# Side-chain swaps in a minibinder against a copper amine oxidase-like domain

The starting design is a 77-residue helical minibinder that lays its first two helices and nearby loops across the strands of its target, a bacterial copper amine oxidase-like N-terminal domain-containing protein. Nothing here was measured: all structures and effects on binding are computed predictions.

Target sequence: MFIMLRKFSTMMLTAALLTGSVAATAAFAQTSPAPAPAVQQKIKVQLNGKEFPFPQEIVTENGVAYVNASTLAIALGGSAAWDSTTKSLLVAKDNKYALRMYENQNFAYKNGKETSVANPPRPVTGAVLVPLVFIAQELGAKVEYDAKTLTYKLSIPINS

Starting binder: SMFDSFSEGDKQAMAQYVRKNVTEHSREKIKDKLKFYKDPMGFSAEEAARLFLFALGKDLTEEEKRQVEEVRRELSQ

Here is the predicted structure of the unmutated complex.
Amino acid sequence: MFIMLRKFSTMMLTAALLTGSVAATAAFAQTSPAPAPAVQQKIKVQLNGKEFPFPQEIVTENGVAYVNASTLAIALGGSAAWDSTTKSLLVAKDNKYALRMYENQNFAYKNGKETSVANPPRPVTGAVLVPLVFIAQELGAKVEYDAKTLTYKLSIPINS
Amino acid sequence: SMFDSFSEGDKQAMAQYVRKNVTEHSREKIKDKLKFYKDPMGFSAEEAARLFLFALGKDLTEEEKRQVEEVRRELSQ
């Protein structure tokens, strides 16, 4: 049977006599799903299941996604501030966590104790960028990455 | 000072952090917070008090403001 492809049709198309078969444009079908060609897929972030926008486009360098430090820290219940005199970034949360990192340096201070960081903060015009995954984890978020959608999924307890 | 080097946006974000994390204004709580701002956040005693007052000054009584100054002096020794 199947009621034939005409059935699929046409009826709608009828009017097309339904020329609409326009449906024919069915070919379209295969093309309709064609997304607007994403010349460039953008990295996205979700926080607790909801889309979370950053003011700067998220850029990746050597596999590391960088984001606005203050935006990330605030979203996760902390704060970040840039000291232009010492070229350092302070990240703090919960009166229990403080991290100080330095531009172009792999040393840092975590709760006053020297440690190493692989990817120092990057000051740019209007912002200081930090590694998304590292800082999110330091501030208590669980991070999952979906490479198919280029989406970082951050999860943090509601009362943090 | 370090606090003065922050952008206005960063000062406001830090103030919001302080307001979120300070639930009472007892002398003991003030001292606990200013100590943390000093170590490990890296502020001087003066800067720690300035941050605290910048964030909470509108919500403090005059006595509480005096207590902030007293704690600042204790931590400066």

The binder's opening loop rests against target Ala81, Trp82 and Asp83. Along its first helix, Asp10 hydrogen-bonds to target Ser70 and the Trp82 backbone, while Tyr17 lies against target Gly78, Ser79, Ala92 and Lys93. Binder Phe36 covers target Asn95 through Tyr97, and the following loop reaches target Leu90 and Arg100. Each variant is made from, and compared with, the best design so far, called the working design.

1. Is phenylalanine 6 to leucine a gain, a loss or neutral for binding? A large predicted loss. In the binder's opening loop, Phe6 rests against target Ala81, Trp82 and Asp83, and with leucine the binder cannot be placed reliably. The branched side chain may fit this surface poorly.

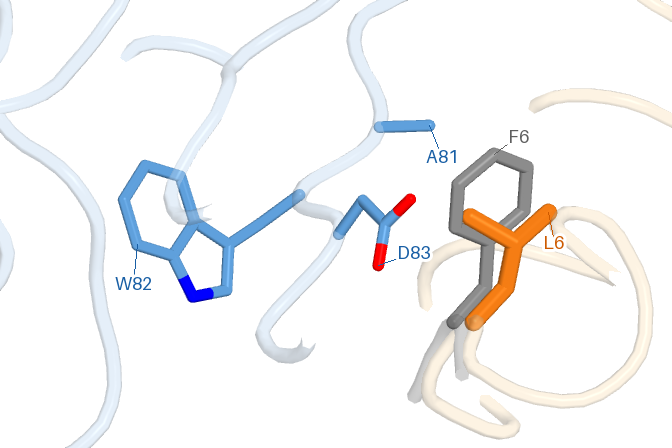
Phenylalanine 6 to leucine, with the old side chain in gray, the new one in orange, and target Ala81, Trp82 and Asp83 in blue. In every panel, a dashed line is a polar contact in that particular model; the text follows the consensus of the predictions, so the two can differ.

2. Which way does affinity move with glutamine 67 to isoleucine? Upward, in the prediction. This position in the binder's fourth helix has no lasting contact with the target before or after, so the contacts do not explain the gain. Ile67 enters the working design.

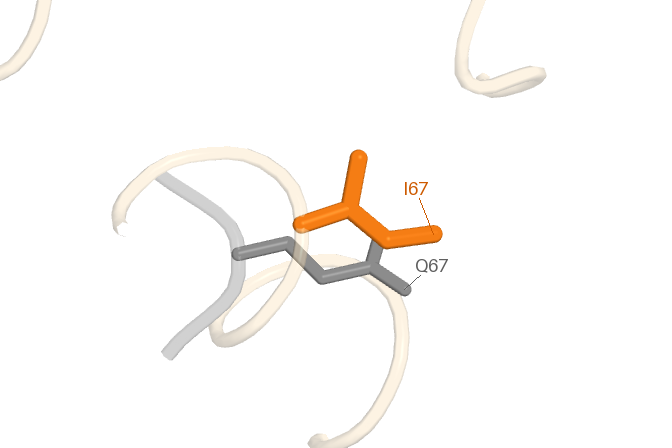
Glutamine 67 to isoleucine, with no target residue near enough to draw.

3. Is binding enhanced by methionine 2 to glutamate with serine 5 to threonine? No, it is predicted to be greatly diminished. Binder Met2 lies against target Asp83 and Arg100, and binder Ser5 hydrogen-bonds to the same aspartate. The variant has no dependable pose. Repulsion between the glutamate and target Asp83 is plausible, though either swap could be responsible.

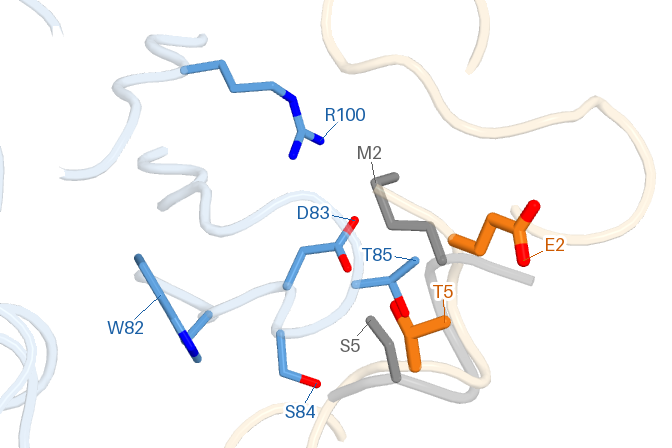
Methionine 2 to glutamate and serine 5 to threonine, overlaid on the earlier pose near target Asp83, Thr85 and Arg100.

4. What is the impact of aspartate 10 to tyrosine with aspartate 32 to histidine? Strongly negative, by the prediction. Binder Asp10 hydrogen-bonds to target Ser70 and the Trp82 backbone, whereas binder Asp32 only grazes target Asn95. No convincing complex emerges, perhaps because a bulky ring cannot occupy the small polar site of Asp10, although the histidine may contribute.

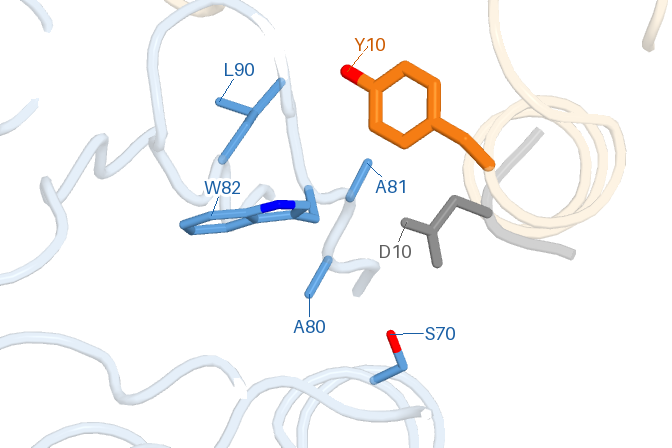
Aspartate 10 to tyrosine, overlaid on the earlier pose near target Ser70, Ala81 and Trp82.

5. Does phenylalanine 6 to methionine with lysine 58 to aspartate raise binding? It does, as modelled. Binder Met6 keeps only the contact with target Ala81, but binder Met2 now also reaches target Ala81 and Leu90. Binder Met14 loses a backbone hydrogen bond to target Ser79, and position 58 stays off the interface. Flexible, unbranched methionine may let the loop settle where leucine could not, though neither swap is tested alone. Both are kept.

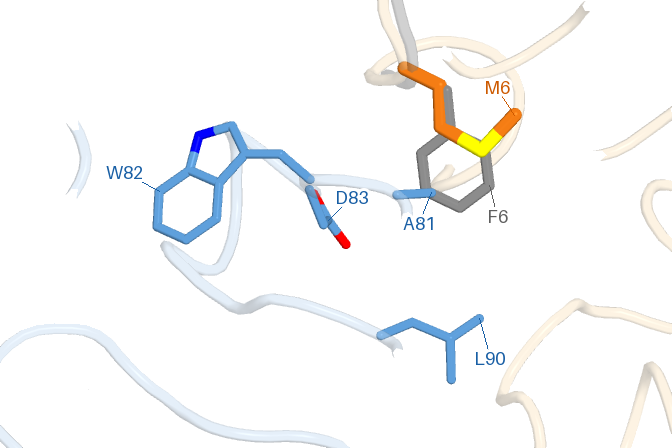
Phenylalanine 6 to methionine beside target Ala81, Trp82, Asp83 and Leu90.

6. Is phenylalanine 36 to threonine with phenylalanine 43 to tryptophan a gain, a loss or neutral? A heavy loss of predicted binding. Binder Phe36 spans target Asn95, Lys96 and Tyr97, and binder Phe43 meets target Leu90. Threonine may cover too little or tryptophan may need too much room, but the variant's placement is too uncertain to tell.

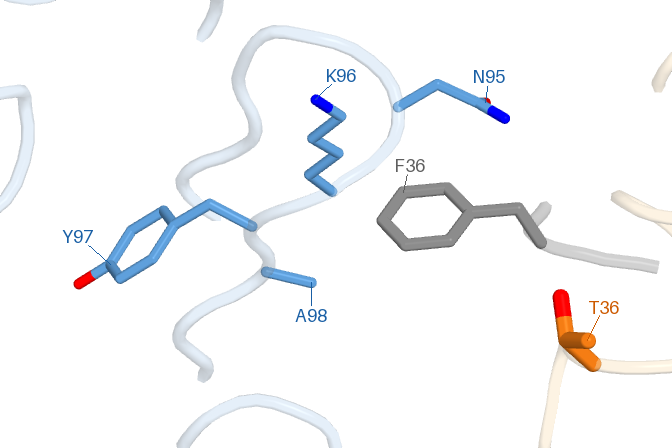
Phenylalanine 36 to threonine, overlaid on the earlier pose near target Asn95 through Ala98.

7. Where does affinity go with aspartate 10 to valine and alanine 13 to leucine? Sharply downward, the prediction says. Valine's side chain cannot hydrogen-bond to the backbone of target Trp82, and leucine adds bulk where binder Ala13 skims target Ile74 and Ser79. Either might explain why the binder finds no clear seat.

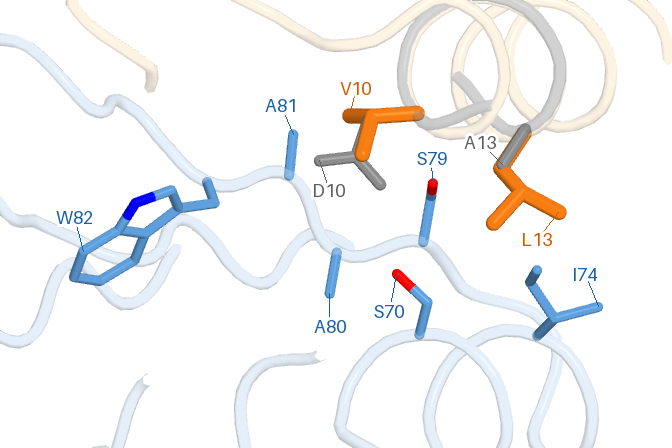
Aspartate 10 to valine and alanine 13 to leucine, overlaid on the earlier pose near target Ile74, Ser79 and Trp82.

8. Do serine 5 to asparagine and phenylalanine 36 to glutamate enhance binding? No, predicted binding is much diminished. In the working design, Ser5 hydrogen-bonds to target Asp83 and Thr85, and Phe36 covers target Asn95 through Tyr97. The variant cannot be positioned with confidence. Losing the ring again coincides with a steep drop, which suggests that it matters, though another swap accompanies it each time.

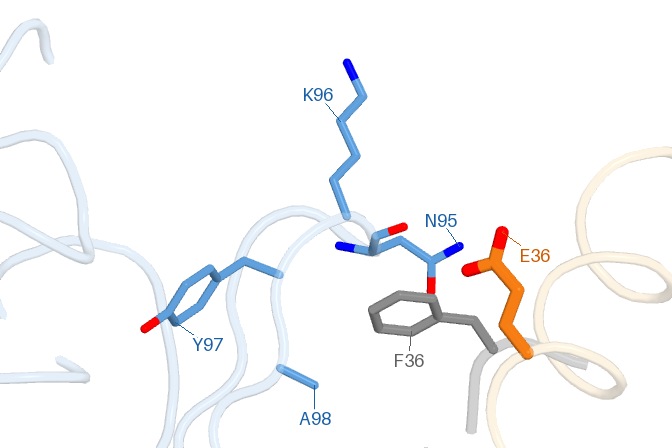
Phenylalanine 36 to glutamate, overlaid on the earlier pose near target Asn95 through Ala98.

9. How does lysine 33 to alanine affect binding? The computed effect is positive. Lys33, in the binder's second helix, leans on target Asn95, which alanine hardly reaches. Binder Tyr17 now presses against that asparagine and gains a hydrogen bond to it, while binder Ser5 adds a backbone hydrogen bond to target Ser84. Trimming the lysine may free the asparagine to engage the tyrosine. Ala33 is carried forward.

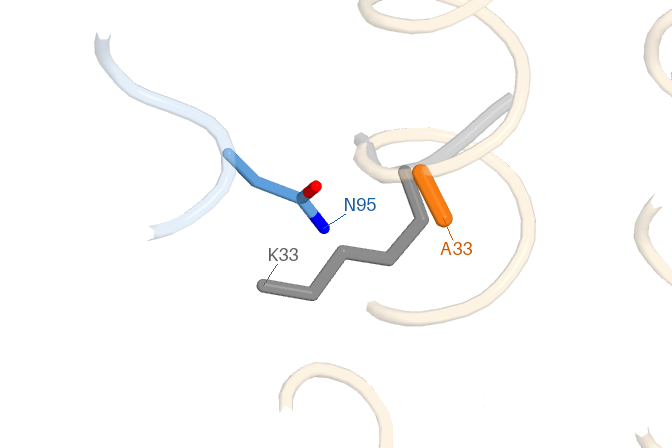
Lysine 33 to alanine beside target Asn95.

10. Does asparagine 21 to glutamine with leucine 56 to alanine raise binding? It doesn't; it is predicted to lower it. Binder Gln21 extends from target Asp94 to Asn95, while binder Tyr17 trades its packing against that asparagine for a hydrogen bond to the target's Asp94 backbone. The longer side chain may disturb the tyrosine, or shrinking Leu56, away from the interface, may loosen the binder's fold.

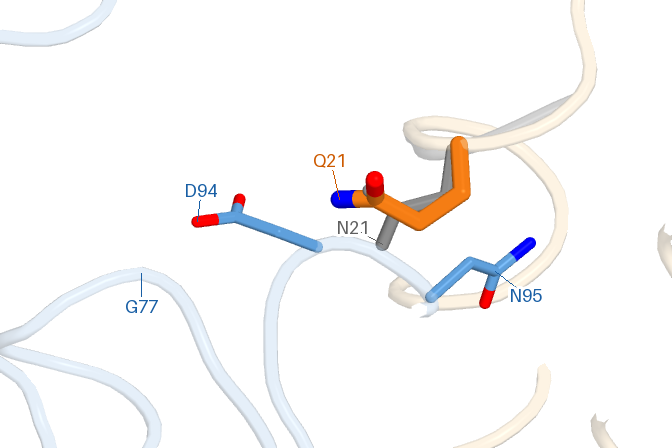
Asparagine 21 to glutamine beside target Gly77, Asp94 and Asn95.

11. Do aspartate 10 to glutamate and methionine 14 to phenylalanine bring a gain, a loss or neither? A large loss in modelled binding. Binder Glu10 keeps the hydrogen bond to the target's Trp82 backbone, and binder Phe14 spreads from target Ser79 to Ala80, Ala81 and Leu90. However, binder Ser5 loses its bond to target Ser84, and binder Pro40 leaves target Ala98. The combined bulk may shift how the binder sits.

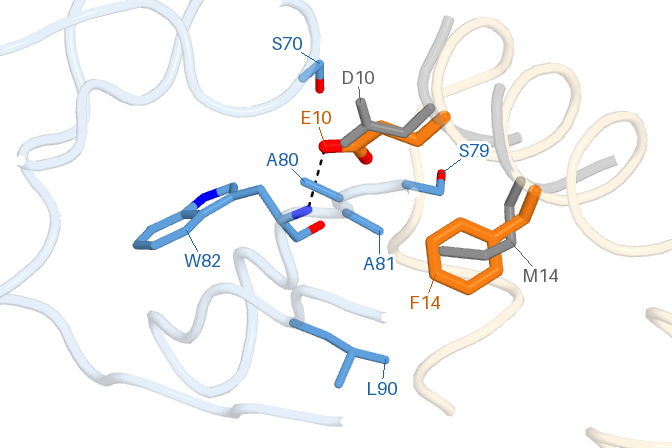
Aspartate 10 to glutamate and methionine 14 to phenylalanine beside target Ser79, Ala81, Trp82 and Leu90.

12. Which way does affinity move when methionine 14 to phenylalanine comes with arginine 66 to glutamate? Predicted affinity stays about where it was. Binder Phe14 adds contact with target Leu90 and Ala92, but binder Ser5 loses its bonds to target Ser84 and Thr85. Position 66 remains off the interface. Since phenylalanine is tolerated here, Glu10 looks the likelier cause of the previous drop. The working design is unchanged.

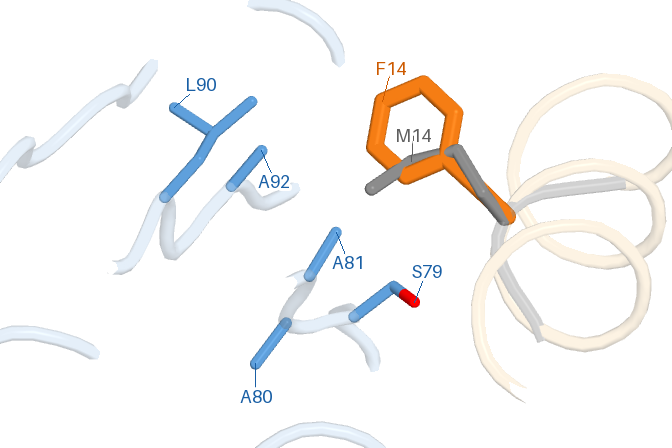
Methionine 14 to phenylalanine beside target Ser79, Leu90 and Ala92.

13. Is binding enhanced by lysine 20 to arginine with glutamate 47 to aspartate? Yes, it is predicted to be. Lys20, in the binder's first helix, hydrogen-bonds to the backbone of target Gly77, and arginine reaches that of Gly78 too. Its broad guanidinium group suits neighboring backbone carbonyls, a plausible source of the gain, though binder Asp47 could help without touching the target. Both join the working design.

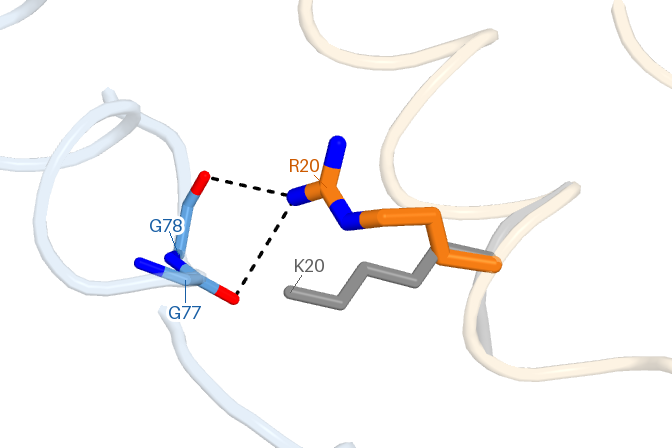
Lysine 20 to arginine beside target Gly77 and Gly78.

14. What impact does asparagine 21 to arginine have? A strongly negative one on computed binding. Binder Arg21 still lies against target Asp94 and Asn95, and even forms a salt bridge with the aspartate. Other contacts shift: binder Tyr17 gains a bond to the target's Asp94 backbone, while binder Ser5 and Phe36 let go of target Ser84 and Ala98, respectively. As with glutamine, extra length here may unsettle the wider interface.

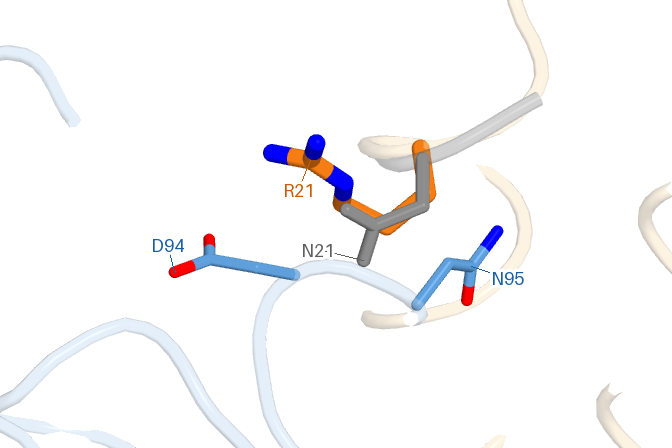
Asparagine 21 to arginine beside target Asp94 and Asn95.

15. Does tyrosine 37 to histidine raise binding? It doesn't; predicted binding falls steeply. Binder Tyr37 only brushes target Asn95, yet the variant has no trustworthy pose. So light a contact does not explain the result, and the ring may instead support the binder's own structure.

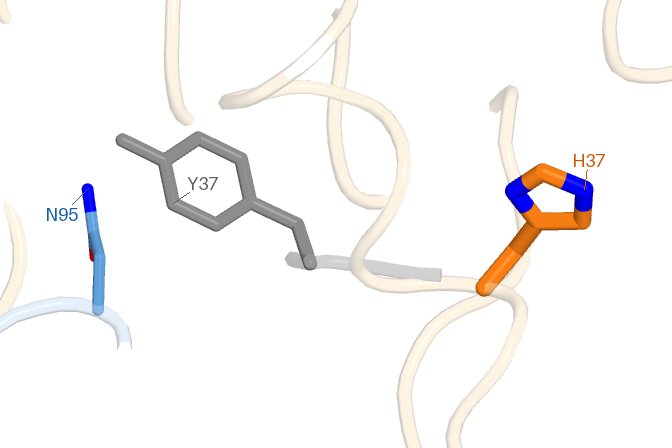
Tyrosine 37 to histidine, overlaid on the earlier pose near target Asn95.

16. Is alanine 33 to leucine with phenylalanine 43 to isoleucine a gain, a loss or neutral? A large predicted loss. Binder Leu33 returns bulk beside target Asn95, and binder Ile43 still meets target Leu90. Binder Ser5 loses packing against target Asp83 and bonds to Ser84 and Thr85. This fits a preference for a small residue at 33, but the missing ring could matter as much.

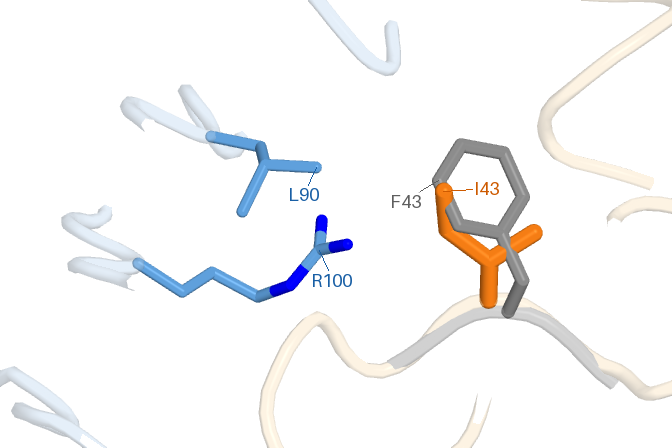
Phenylalanine 43 to isoleucine beside target Leu90 and Arg100.

17. In which direction do alanine 13 to glutamate and alanine 33 to valine move affinity? Far downward, as modelled. Both binder alanines make only glancing contact, the first with target Ile74 and Ser79 and the second with target Asn95. The variant's pose is unresolved. A charge beside the target's isoleucine could be costly, as could valine, which suits helices less well than alanine.

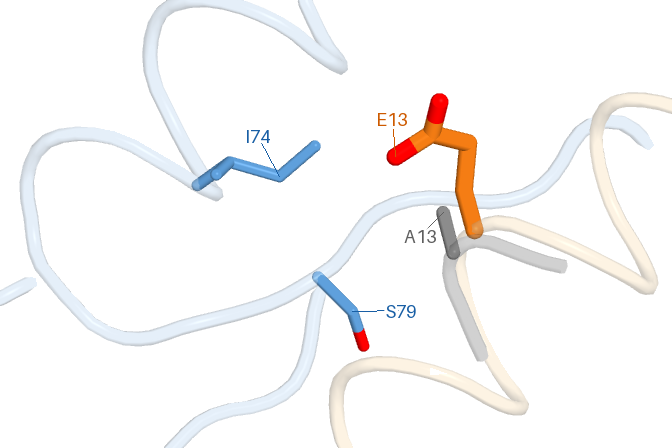
Alanine 13 to glutamate beside target Ile74 and Ser79.

18. Is binding enhanced by tyrosine 17 to arginine with proline 40 to glutamine? No, it is expected to be far weaker. Binder Tyr17 packs across target Gly78, Ser79, Ala92 and Lys93 and hydrogen-bonds to Asn95, while binder Pro40 sits against target Ala98 and Asn111. No reliable arrangement replaces these contacts. Losing either the flat ring or the loop's rigid proline could account for that.

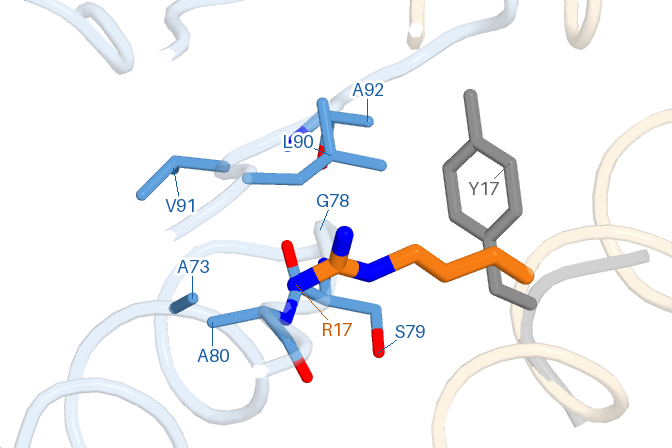
Tyrosine 17 to arginine, overlaid on the earlier pose near target Gly78, Ser79 and Ala92.

19. What is the effect of aspartate 10 to alanine with arginine 20 to lysine? Strongly negative for predicted binding. Binder Ala10 still touches target Ala81 but loses the hydrogen bond to the Trp82 backbone, and binder Lys20 holds target Gly77 without Gly78. Both losses may contribute, and a new backbone hydrogen bond from binder Ala13 to target Ser79 apparently does not compensate.

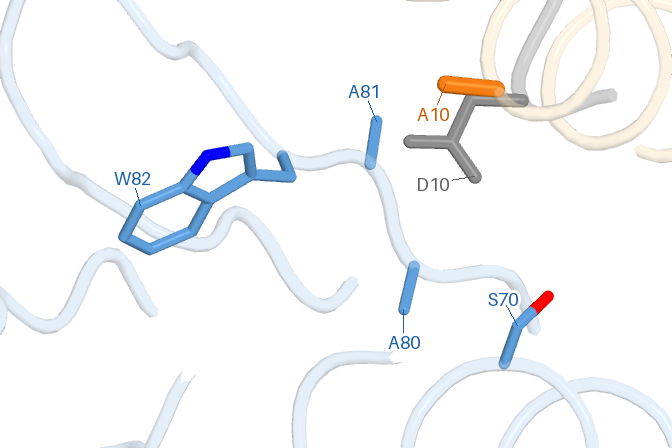
Aspartate 10 to alanine beside target Ser70, Ala81 and Trp82.

The best design overall is variant 13, which carries Met6, Arg20, Ala33, Asp47, Asp58 and Ile67. It is predicted to bind far better than the start, with a confidently modelled interface.

Final binder: SMFDSMSEGDKQAMAQYVRRNVTEHSREKIKDALKFYKDPMGFSAEDAARLFLFALGDDLTEEEKRIVEEVRRELSQ

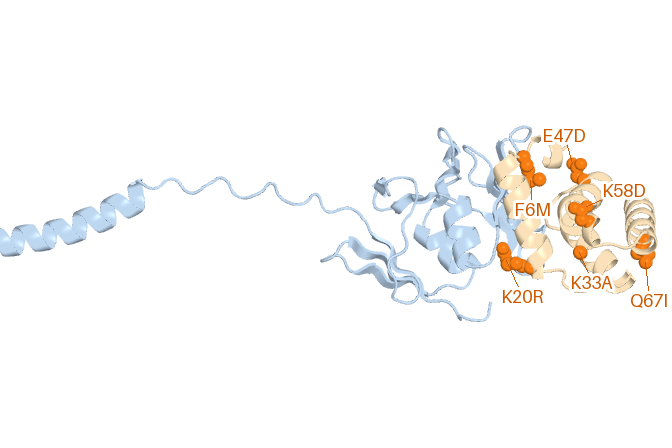
The final complex, with the target in pale blue, the binder in pale orange and side chains that differ from the start as orange spheres.

What does this target want from a binder? The predictions favor aromatic and nonpolar side chains over its strands and adjoining loops: binder Tyr17 between target Ser79 and Asn95, Phe36 over target Asn95 through Ala98, methionines around target Ala81, and Pro40, Met41 and Phe43 across the target's Leu90 and Ala98 region. They also favor well-placed hydrogen bonds, from binder Asp10 to the target's Trp82 backbone, Arg20 to the target's Gly77 and Gly78 backbone, and Ser5 to target Asp83 through Thr85. Much of this rests on paired swaps or modelled contacts, so individual roles remain inferences.

The predictions further favor keeping binder positions 13 and 33 small, and retaining Tyr37 and Ile67 despite their having little or no contact with the target. They argue against leucine at binder position 6, longer replacements for Asn21, any of the tested substitutes for Asp10, and probably acidic side chains at positions 2, 13 and 36. An added contact, even a salt bridge, is not enough on its own to improve predicted binding.